Side-chain replacements in a minibinder against a HicA family toxin

The target is a type II toxin-antitoxin system HicA family toxin.

Target sequence: MSYRDVARKLATLGCREVPRKGGGSHRKWLNPASGQSTVVPDWGSKDLKTGTVRGVVKQLGLSQIDFDAA

Starting binder sequence: PSEQDREEALRMKIVELLGKIPPSESMEYGTEYVYRNGLPEEFFDFVAEIVDFKVEVEEMKAAAGGGAAAAAAAAAKKKNN

The two are predicted to dock like this:
Amino acid sequence: MSYRDVARKLATLGCREVPRKGGGSHRKWLNPASGQSTVVPDWGSKDLKTGTVRGVVKQLGLSQIDFDAA
Amino acid sequence: PSEQDREEALRMKIVELLGKIPPSESMEYGTEYVYRNGLPEEFFDFVAEIVDFKVEVEEMKAAAGGGAAAAAAAAAKKKNN
Repeated sequence: MSYRDVARKLATLGCREVPRKGGGSHRKWLNPASGQSTVVPDWGSKDLKTGTVRGVVKQLGLSQIDFDAA
Repeated sequence: PSEQDREEALRMKIVELLGKIPPSESMEYGTEYVYRNGLPEEFFDFVAEIVDFKVEVEEMKAAAGGGAAAAAAAAAKKKNN
């Protein structure tokens, strides 16, 4: 699952990307419903590791089941 | 696991740890973590970005009492570079 796939699912679940101030390989994401936030590595077409994706979901206060279904 | 995989896991660990700490303490804690674990210099920049983002989120939360207009204003001020 690449950054693009993760970002699409996060957006479906109501999260939004916050603009970055500078360069780098990570994007800022906020879940307005929970008030929680995290960063997501943007490695282009390269797949993110499952543990990284699970960490993102946890840090945003999302259901892993809902994320997987999105 | 590759060095890239290990670094990615460490970045996510840092995010998790800092998520439990107030923004006022996060810079010192994050910097010490990078130093203590001998992580590459780029990790100091990563910590700084996380701390800055935590501050942004706190500002957004404070503005949330003002509603959608406050959220829109915060986004506008935080233009992409």

Structures and outcomes alike are computed rather than measured, with binding judged by scoring the interface of each predicted complex.

The first variant, V15I+E16R+D52E, scores below the starting design, which remains the parent. In the parent, binder V15 rests against target T38 and Q59, while binder E16 and D52 form salt bridges with target K58 and K21, respectively. The variant cannot be placed reliably on the target, so its contacts give no clue to which replacement matters.

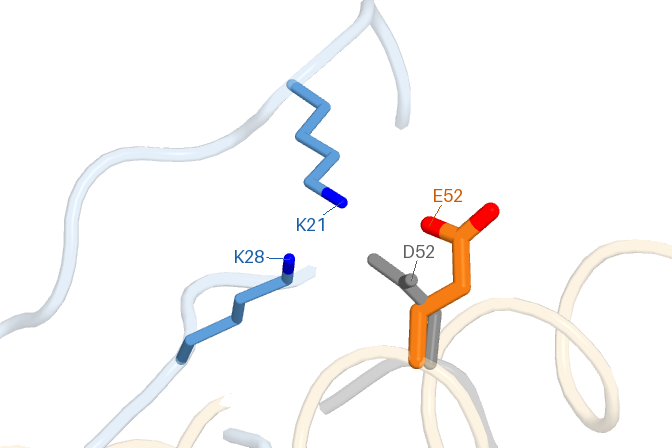
D52E near target K21 and K28, overlaid on the parent's pose, with the old side chain gray, the new one orange and target residues blue. Each close-up shows one of several predicted models, with close polar atoms joined by dashes; only those that persist from model to model count as bonds in the text.

With E16R alone, computed binding goes down, and the parent is kept. Again there is no dependable pose. The replacement puts a positive charge where an acid on binder helix 1 pairs with target K58, so the likely cost in this parent is an attraction turned into a repulsion.

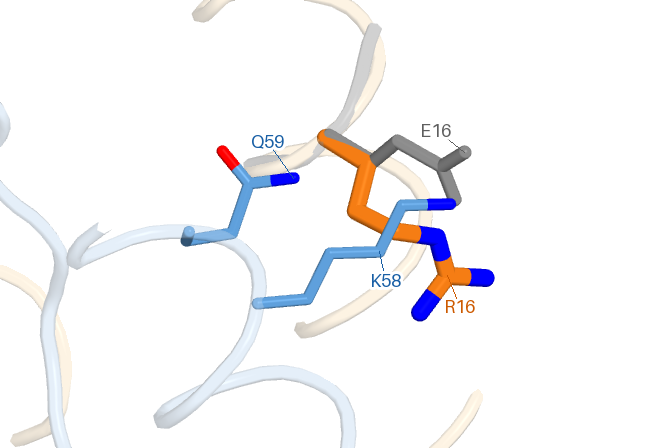
E16R overlaid on the parent's pose, beside target K58 and Q59.

R11E raises predicted affinity and gives a new parent. Binder R11, on helix 1, has no lasting contact with the target, whereas E11 lies against target H26 and hydrogen bonds to it. Nearby, binder E8 gains hydrogen bonds to target W43, T52 and the K49 backbone, although binder D52 loses its salt bridge to target K21. A carboxylate can accept a hydrogen bond from histidine, and it probably suits this lysine-rich target better than arginine does.

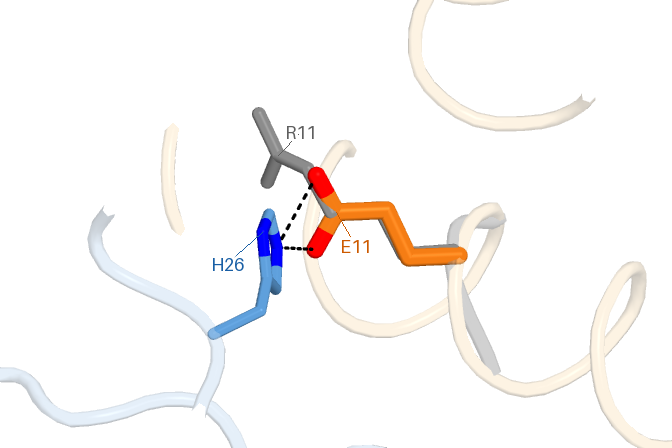
R11E beside target H26.

A69P+A72L scores above the parent, and both replacements are carried forward. Neither alanine, near the start of binder helix 4, engages the target steadily. Now P69 meets target A33, and L72 covers target L30 and P32. Binder A73 and N80 also settle against target P32 and P19, respectively, and the salt bridge from binder D52 returns. The pair seems to bring helix 4 into the interface through nonpolar contact, though their shares cannot be separated.

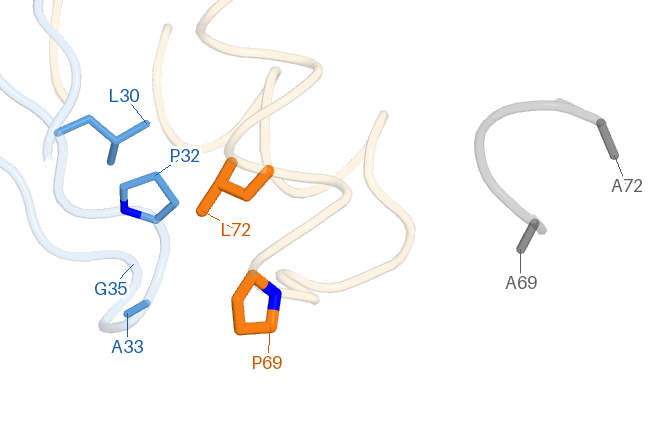
A72L and A69P near target L30, P32, A33 and G35, with the old binder overlaid on the new pose.

Computed binding stays about level with D52E+K78A, which is not adopted. On binder helix 3, E52 makes the same salt bridge to target K21 as D52, suggesting that either length of acid will do. Binder position 78, on helix 4, has no steady partner as lysine or alanine.

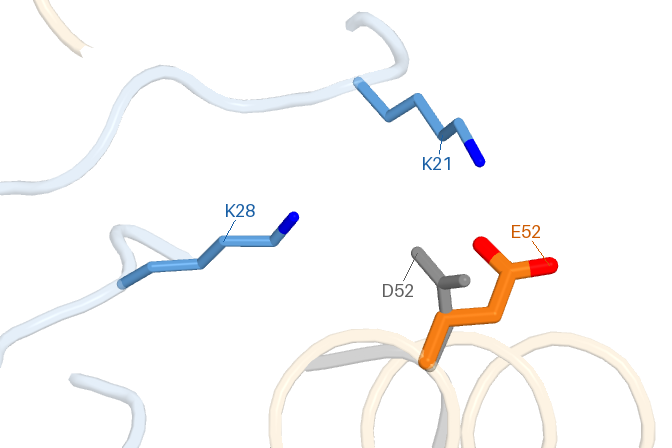
D52E beside target K21 and K28.

Predicted affinity rises with A68G+A76L+N81Q, making this variant the parent. On binder helix 4, A76 only grazes target R16 and L30, while the longer leucine packs against both. Binder loop positions 68 and 81 make no stable target contact before or after. Better filling by L76 is the most plausible explanation, although it is not tested alone. The gain comes despite binder V15 losing touch with target Q59, and binder V57 with target L30.

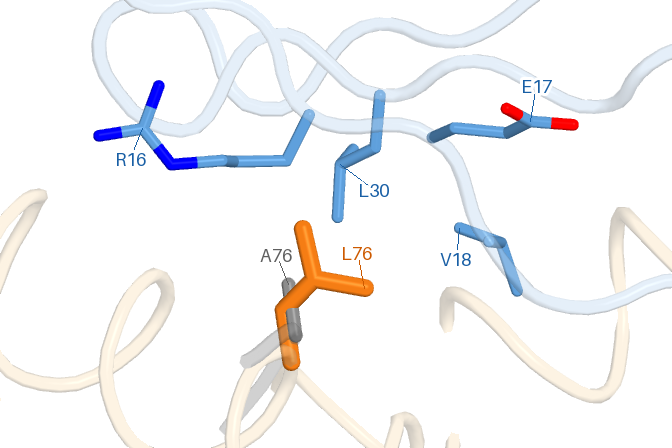
A76L among target R16, E17, V18 and L30.

M12Q scores about the same as the parent, so methionine stays. Both side chains reach from binder helix 1 to target T52, and binder V15 and V57 recover their contacts with target Q59 and L30. Glutamine is close to methionine in length, which may matter more here than polarity.

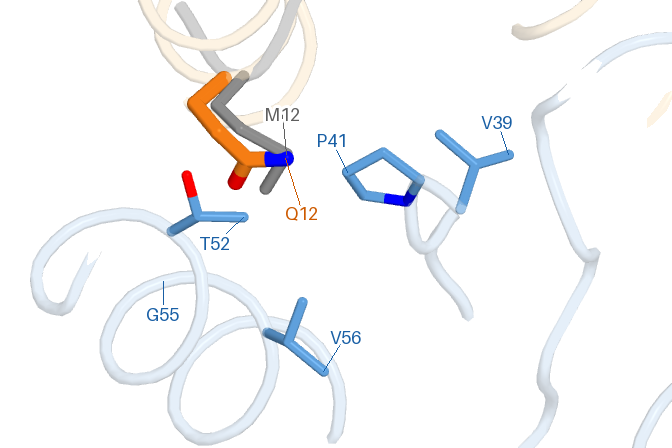
M12Q among target V39, P41, T52, G55 and V56.

For D52W+F53W, computed binding goes down and the parent stands. On binder helix 3, W53 keeps the phenylalanine's contacts with target V18, K28 and S37, adds target W29 and L30, and hydrogen bonds to the target backbone at W29 and T38. Binder W52, however, gives up the salt bridge to target K21 and leans on target K28, which loses its own salt bridge with binder E56. Binder E8 also parts from target P41. The added packing apparently does not repay the lost charge pairs.

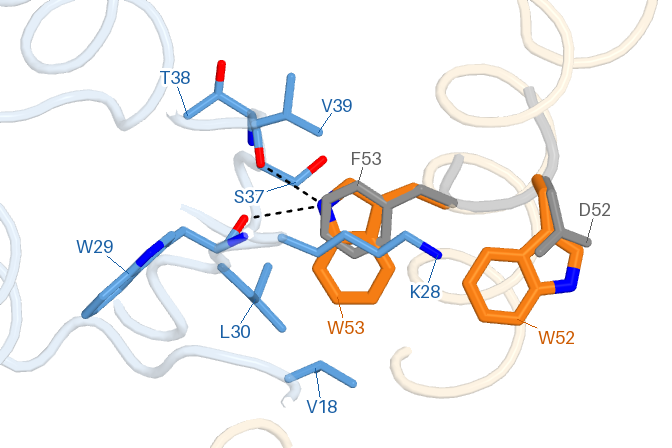
F53W and D52W with target V18, K28, W29, L30, S37, T38 and V39.

E7V+E11A+N80G scores far below the parent and is dropped. No trustworthy pose is available, but the parent shows what is removed. Binder E11 hydrogen bonds to target H26, and binder N80 touches target P19 and hydrogen bonds to the target E17 backbone. Binder E7 has no regular partner. Losing E11 probably contributes, given the earlier effect of R11E, though the other replacements may also weaken their helices.

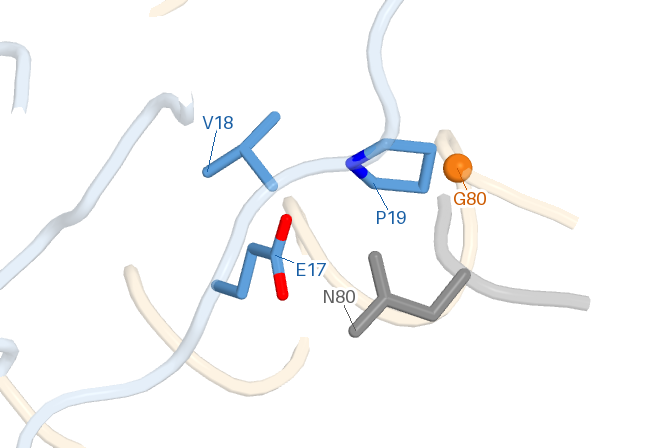
N80G overlaid on the parent's pose, near target E17, V18 and P19.

Predicted affinity falls with E11Y+I50V+P69A+A73E, and none of these is kept. Binder Y11 lies against target H26 and W43 but lacks the glutamate's hydrogen bond, and the shorter V50 on binder helix 3 no longer reaches target V39. Binder A69 still touches target A33, while binder E73 stays on target P32 and adds a salt bridge to target R16. The losses at binder positions 11 and 50 plausibly outweigh that addition.

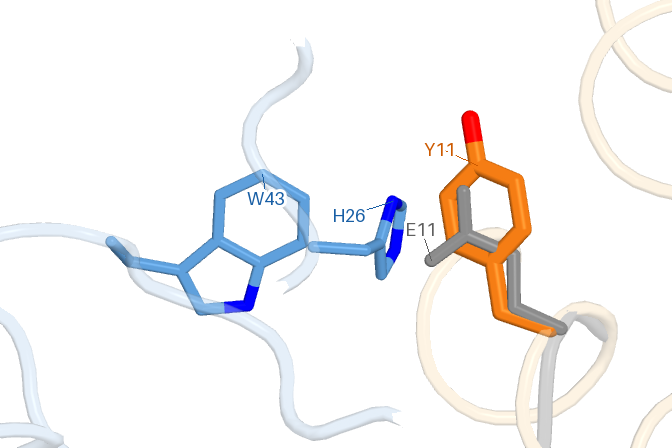
E11Y beside target H26 and W43.

With E8W+F53Y, computed binding goes down sharply, leaving the parent in place. The variant has no reliable bound arrangement. In the parent, binder E8 fits against target P41 and T52 and hydrogen bonds to target W43, T52 and the K49 backbone. A bulky indole is unlikely to reproduce that network. Binder Y53 also adds a hydroxyl to a ring that faces target V18, K28 and S37, so either replacement could be responsible.

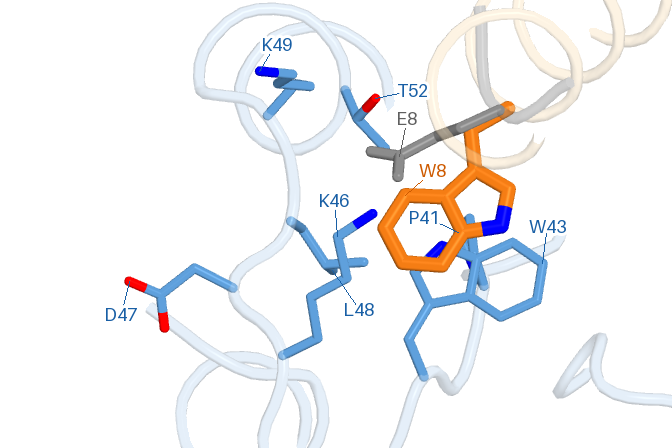
E8W overlaid on the parent's pose, among target P41, W43, K46, D47, L48, K49 and T52.

D5I+L72Y scores far below the parent and is set aside. On binder helix 1, I5 still touches target K49 but cannot make the aspartate's salt bridges to target K46 and K49. On helix 4, Y72 loses the leucine's hold on target L30 and P32. The binder shifts, and its Q4 and M60 leave target K46 and L30, respectively. Weakening two separate patches together may explain the size of the drop.

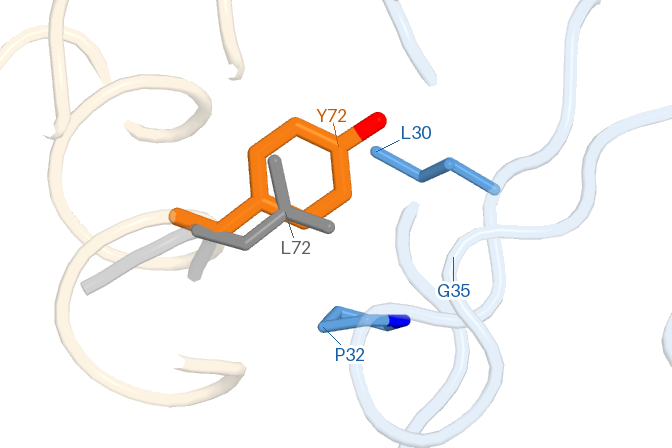
L72Y near target L30, P32 and G35.

Predicted affinity rises greatly with G19S+K79H, which becomes the parent. Binder G19 makes no steady contact, whereas S19 hydrogen bonds to target Q59. Replacing a flexible glycine may also steady helix 1. On binder helix 4, H79 just brushes target V18 where K79 had no partner, L76 gains target P32, and L72 lets go of target L30. The serine offers the clearer explanation, but no variant isolates it.

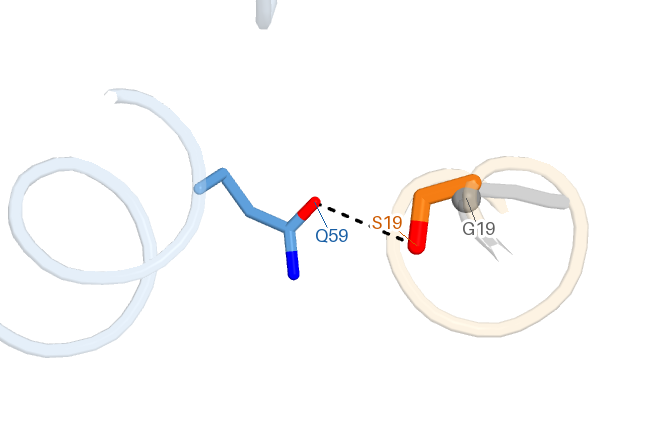
G19S beside target Q59.

Computed binding goes up with E16R+Y35R+E59A+M60I, and all four are carried forward. Binder I60 sits on target L30 as M60 does, and binder positions 35 and 59 have no stable target contacts. Elsewhere on helix 3, binder E49 gains target H26, and binder F53 extends over target T38 and V39. The contacts do not show which replacement causes this. In this parent, binder E16 no longer pairs with target K58 and, like the arginine replacing it, only skims target Q59. That may be why the previously costly E16R is now tolerated.

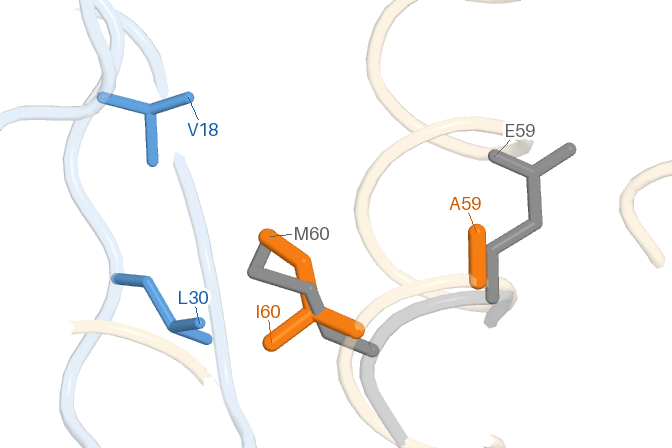
M60I and E59A near target V18 and L30.

F53Y+L76F scores far below the parent and is not retained. Binder Y53 gains a hydrogen bond to the target W29 backbone but loses target V39. Binder F76 keeps target R16 and L30 while trading target P32 for E17 and V18. Binder E49 and I60 lose their packing on target H26 and L30, and binder N80 its hydrogen bond to target E17. The larger side chains seem to make new contacts at their neighbours' expense.

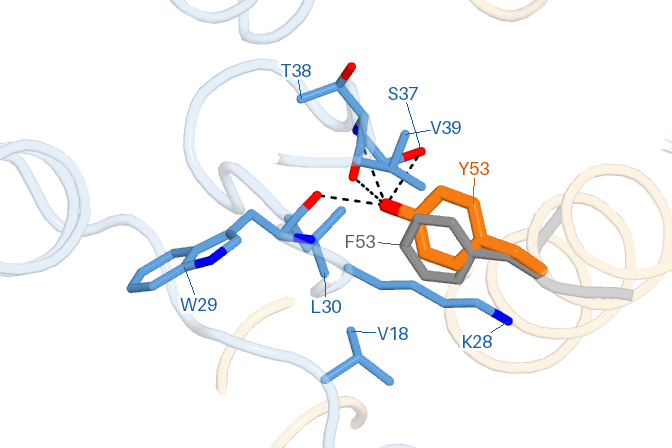
F53Y among target V18, K28, W29, L30, S37, T38 and V39.

With K61F+L76F, predicted affinity falls steeply and the parent is unchanged. At the end of binder helix 3, F61 touches target L30 and G35 but lacks the lysine's hydrogen bond to the G35 backbone. Binder F76 meets target R16 and V18, leaving target L30 and P32. Farther away, binder E8 loses hydrogen bonds to target W43 and K49, and binder E11 its packing on target H26. L76F is common to two large drops, which makes it suspect, though it is never tried alone.

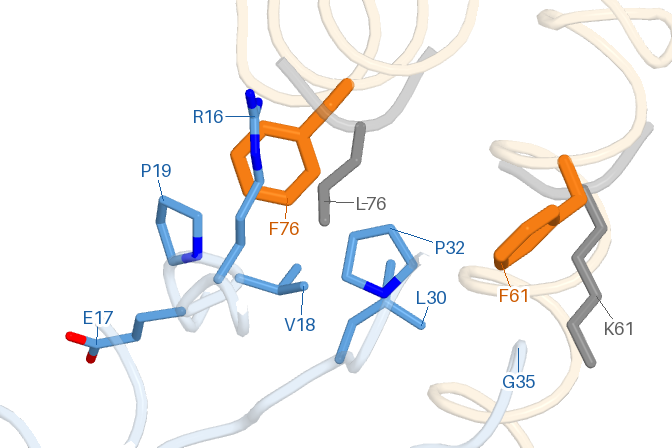
L76F and K61F with target R16, E17, V18, P19, L30, P32 and G35.

The best design overall is the parent produced by E16R+Y35R+E59A+M60I, which also carries R11E, A69P+A72L, A68G+A76L+N81Q and G19S+K79H. It scores far above the starting design, and its interface is predicted with confidence.

Final binder sequence: PSEQDREEALEMKIVRLLSKIPPSESMEYGTEYVRRNGLPEEFFDFVAEIVDFKVEVEAIKAAAGGGGPAALAAALKKHNQ

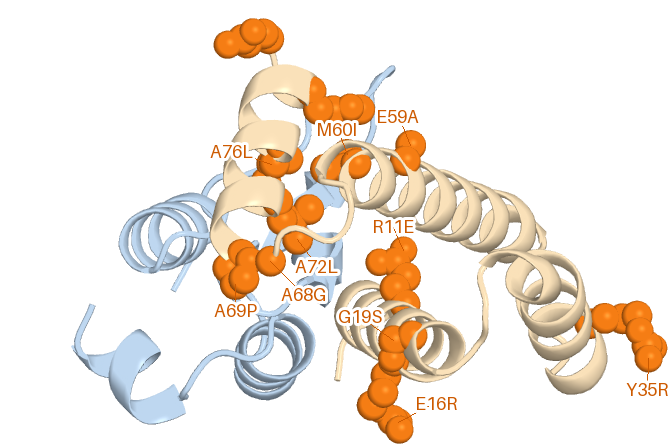
The whole final complex, with the target pale blue, the binder pale orange and side chains that differ from the start as orange spheres.

Against this target, the predictions favor acidic and small polar side chains along binder helix 1. D5 pairs with target K46 and K49, E8 hydrogen bonds to target W43, T52 and the K49 backbone, E11 engages target H26, and S19 reaches target Q59. Of these, only E11 is supported by a single replacement. Binder position 12 accepts methionine or glutamine against target T52.

On binder helix 3, they favor the nonpolar F46, I50, F53 and I60 over the target surface around V18, H26, L30 and V39. Beside these sit acids at binder positions 52 and 56 for target K21 and K28, and binder K61 for the target G35 backbone. On helix 4, they favor aliphatic P69, L72 and L76 over target R16, L30, P32 and A33, with binder N80 bonding to the target E17 backbone.

The predictions disfavor trading salt bridges and hydrogen bonds for nonpolar bulk, or reversing the charge of an acid while it pairs with a target lysine. Variants with a new or larger aromatic at binder position 8, 11, 52, 53, 61, 72 or 76 all score below their parents, although each carries more than one replacement.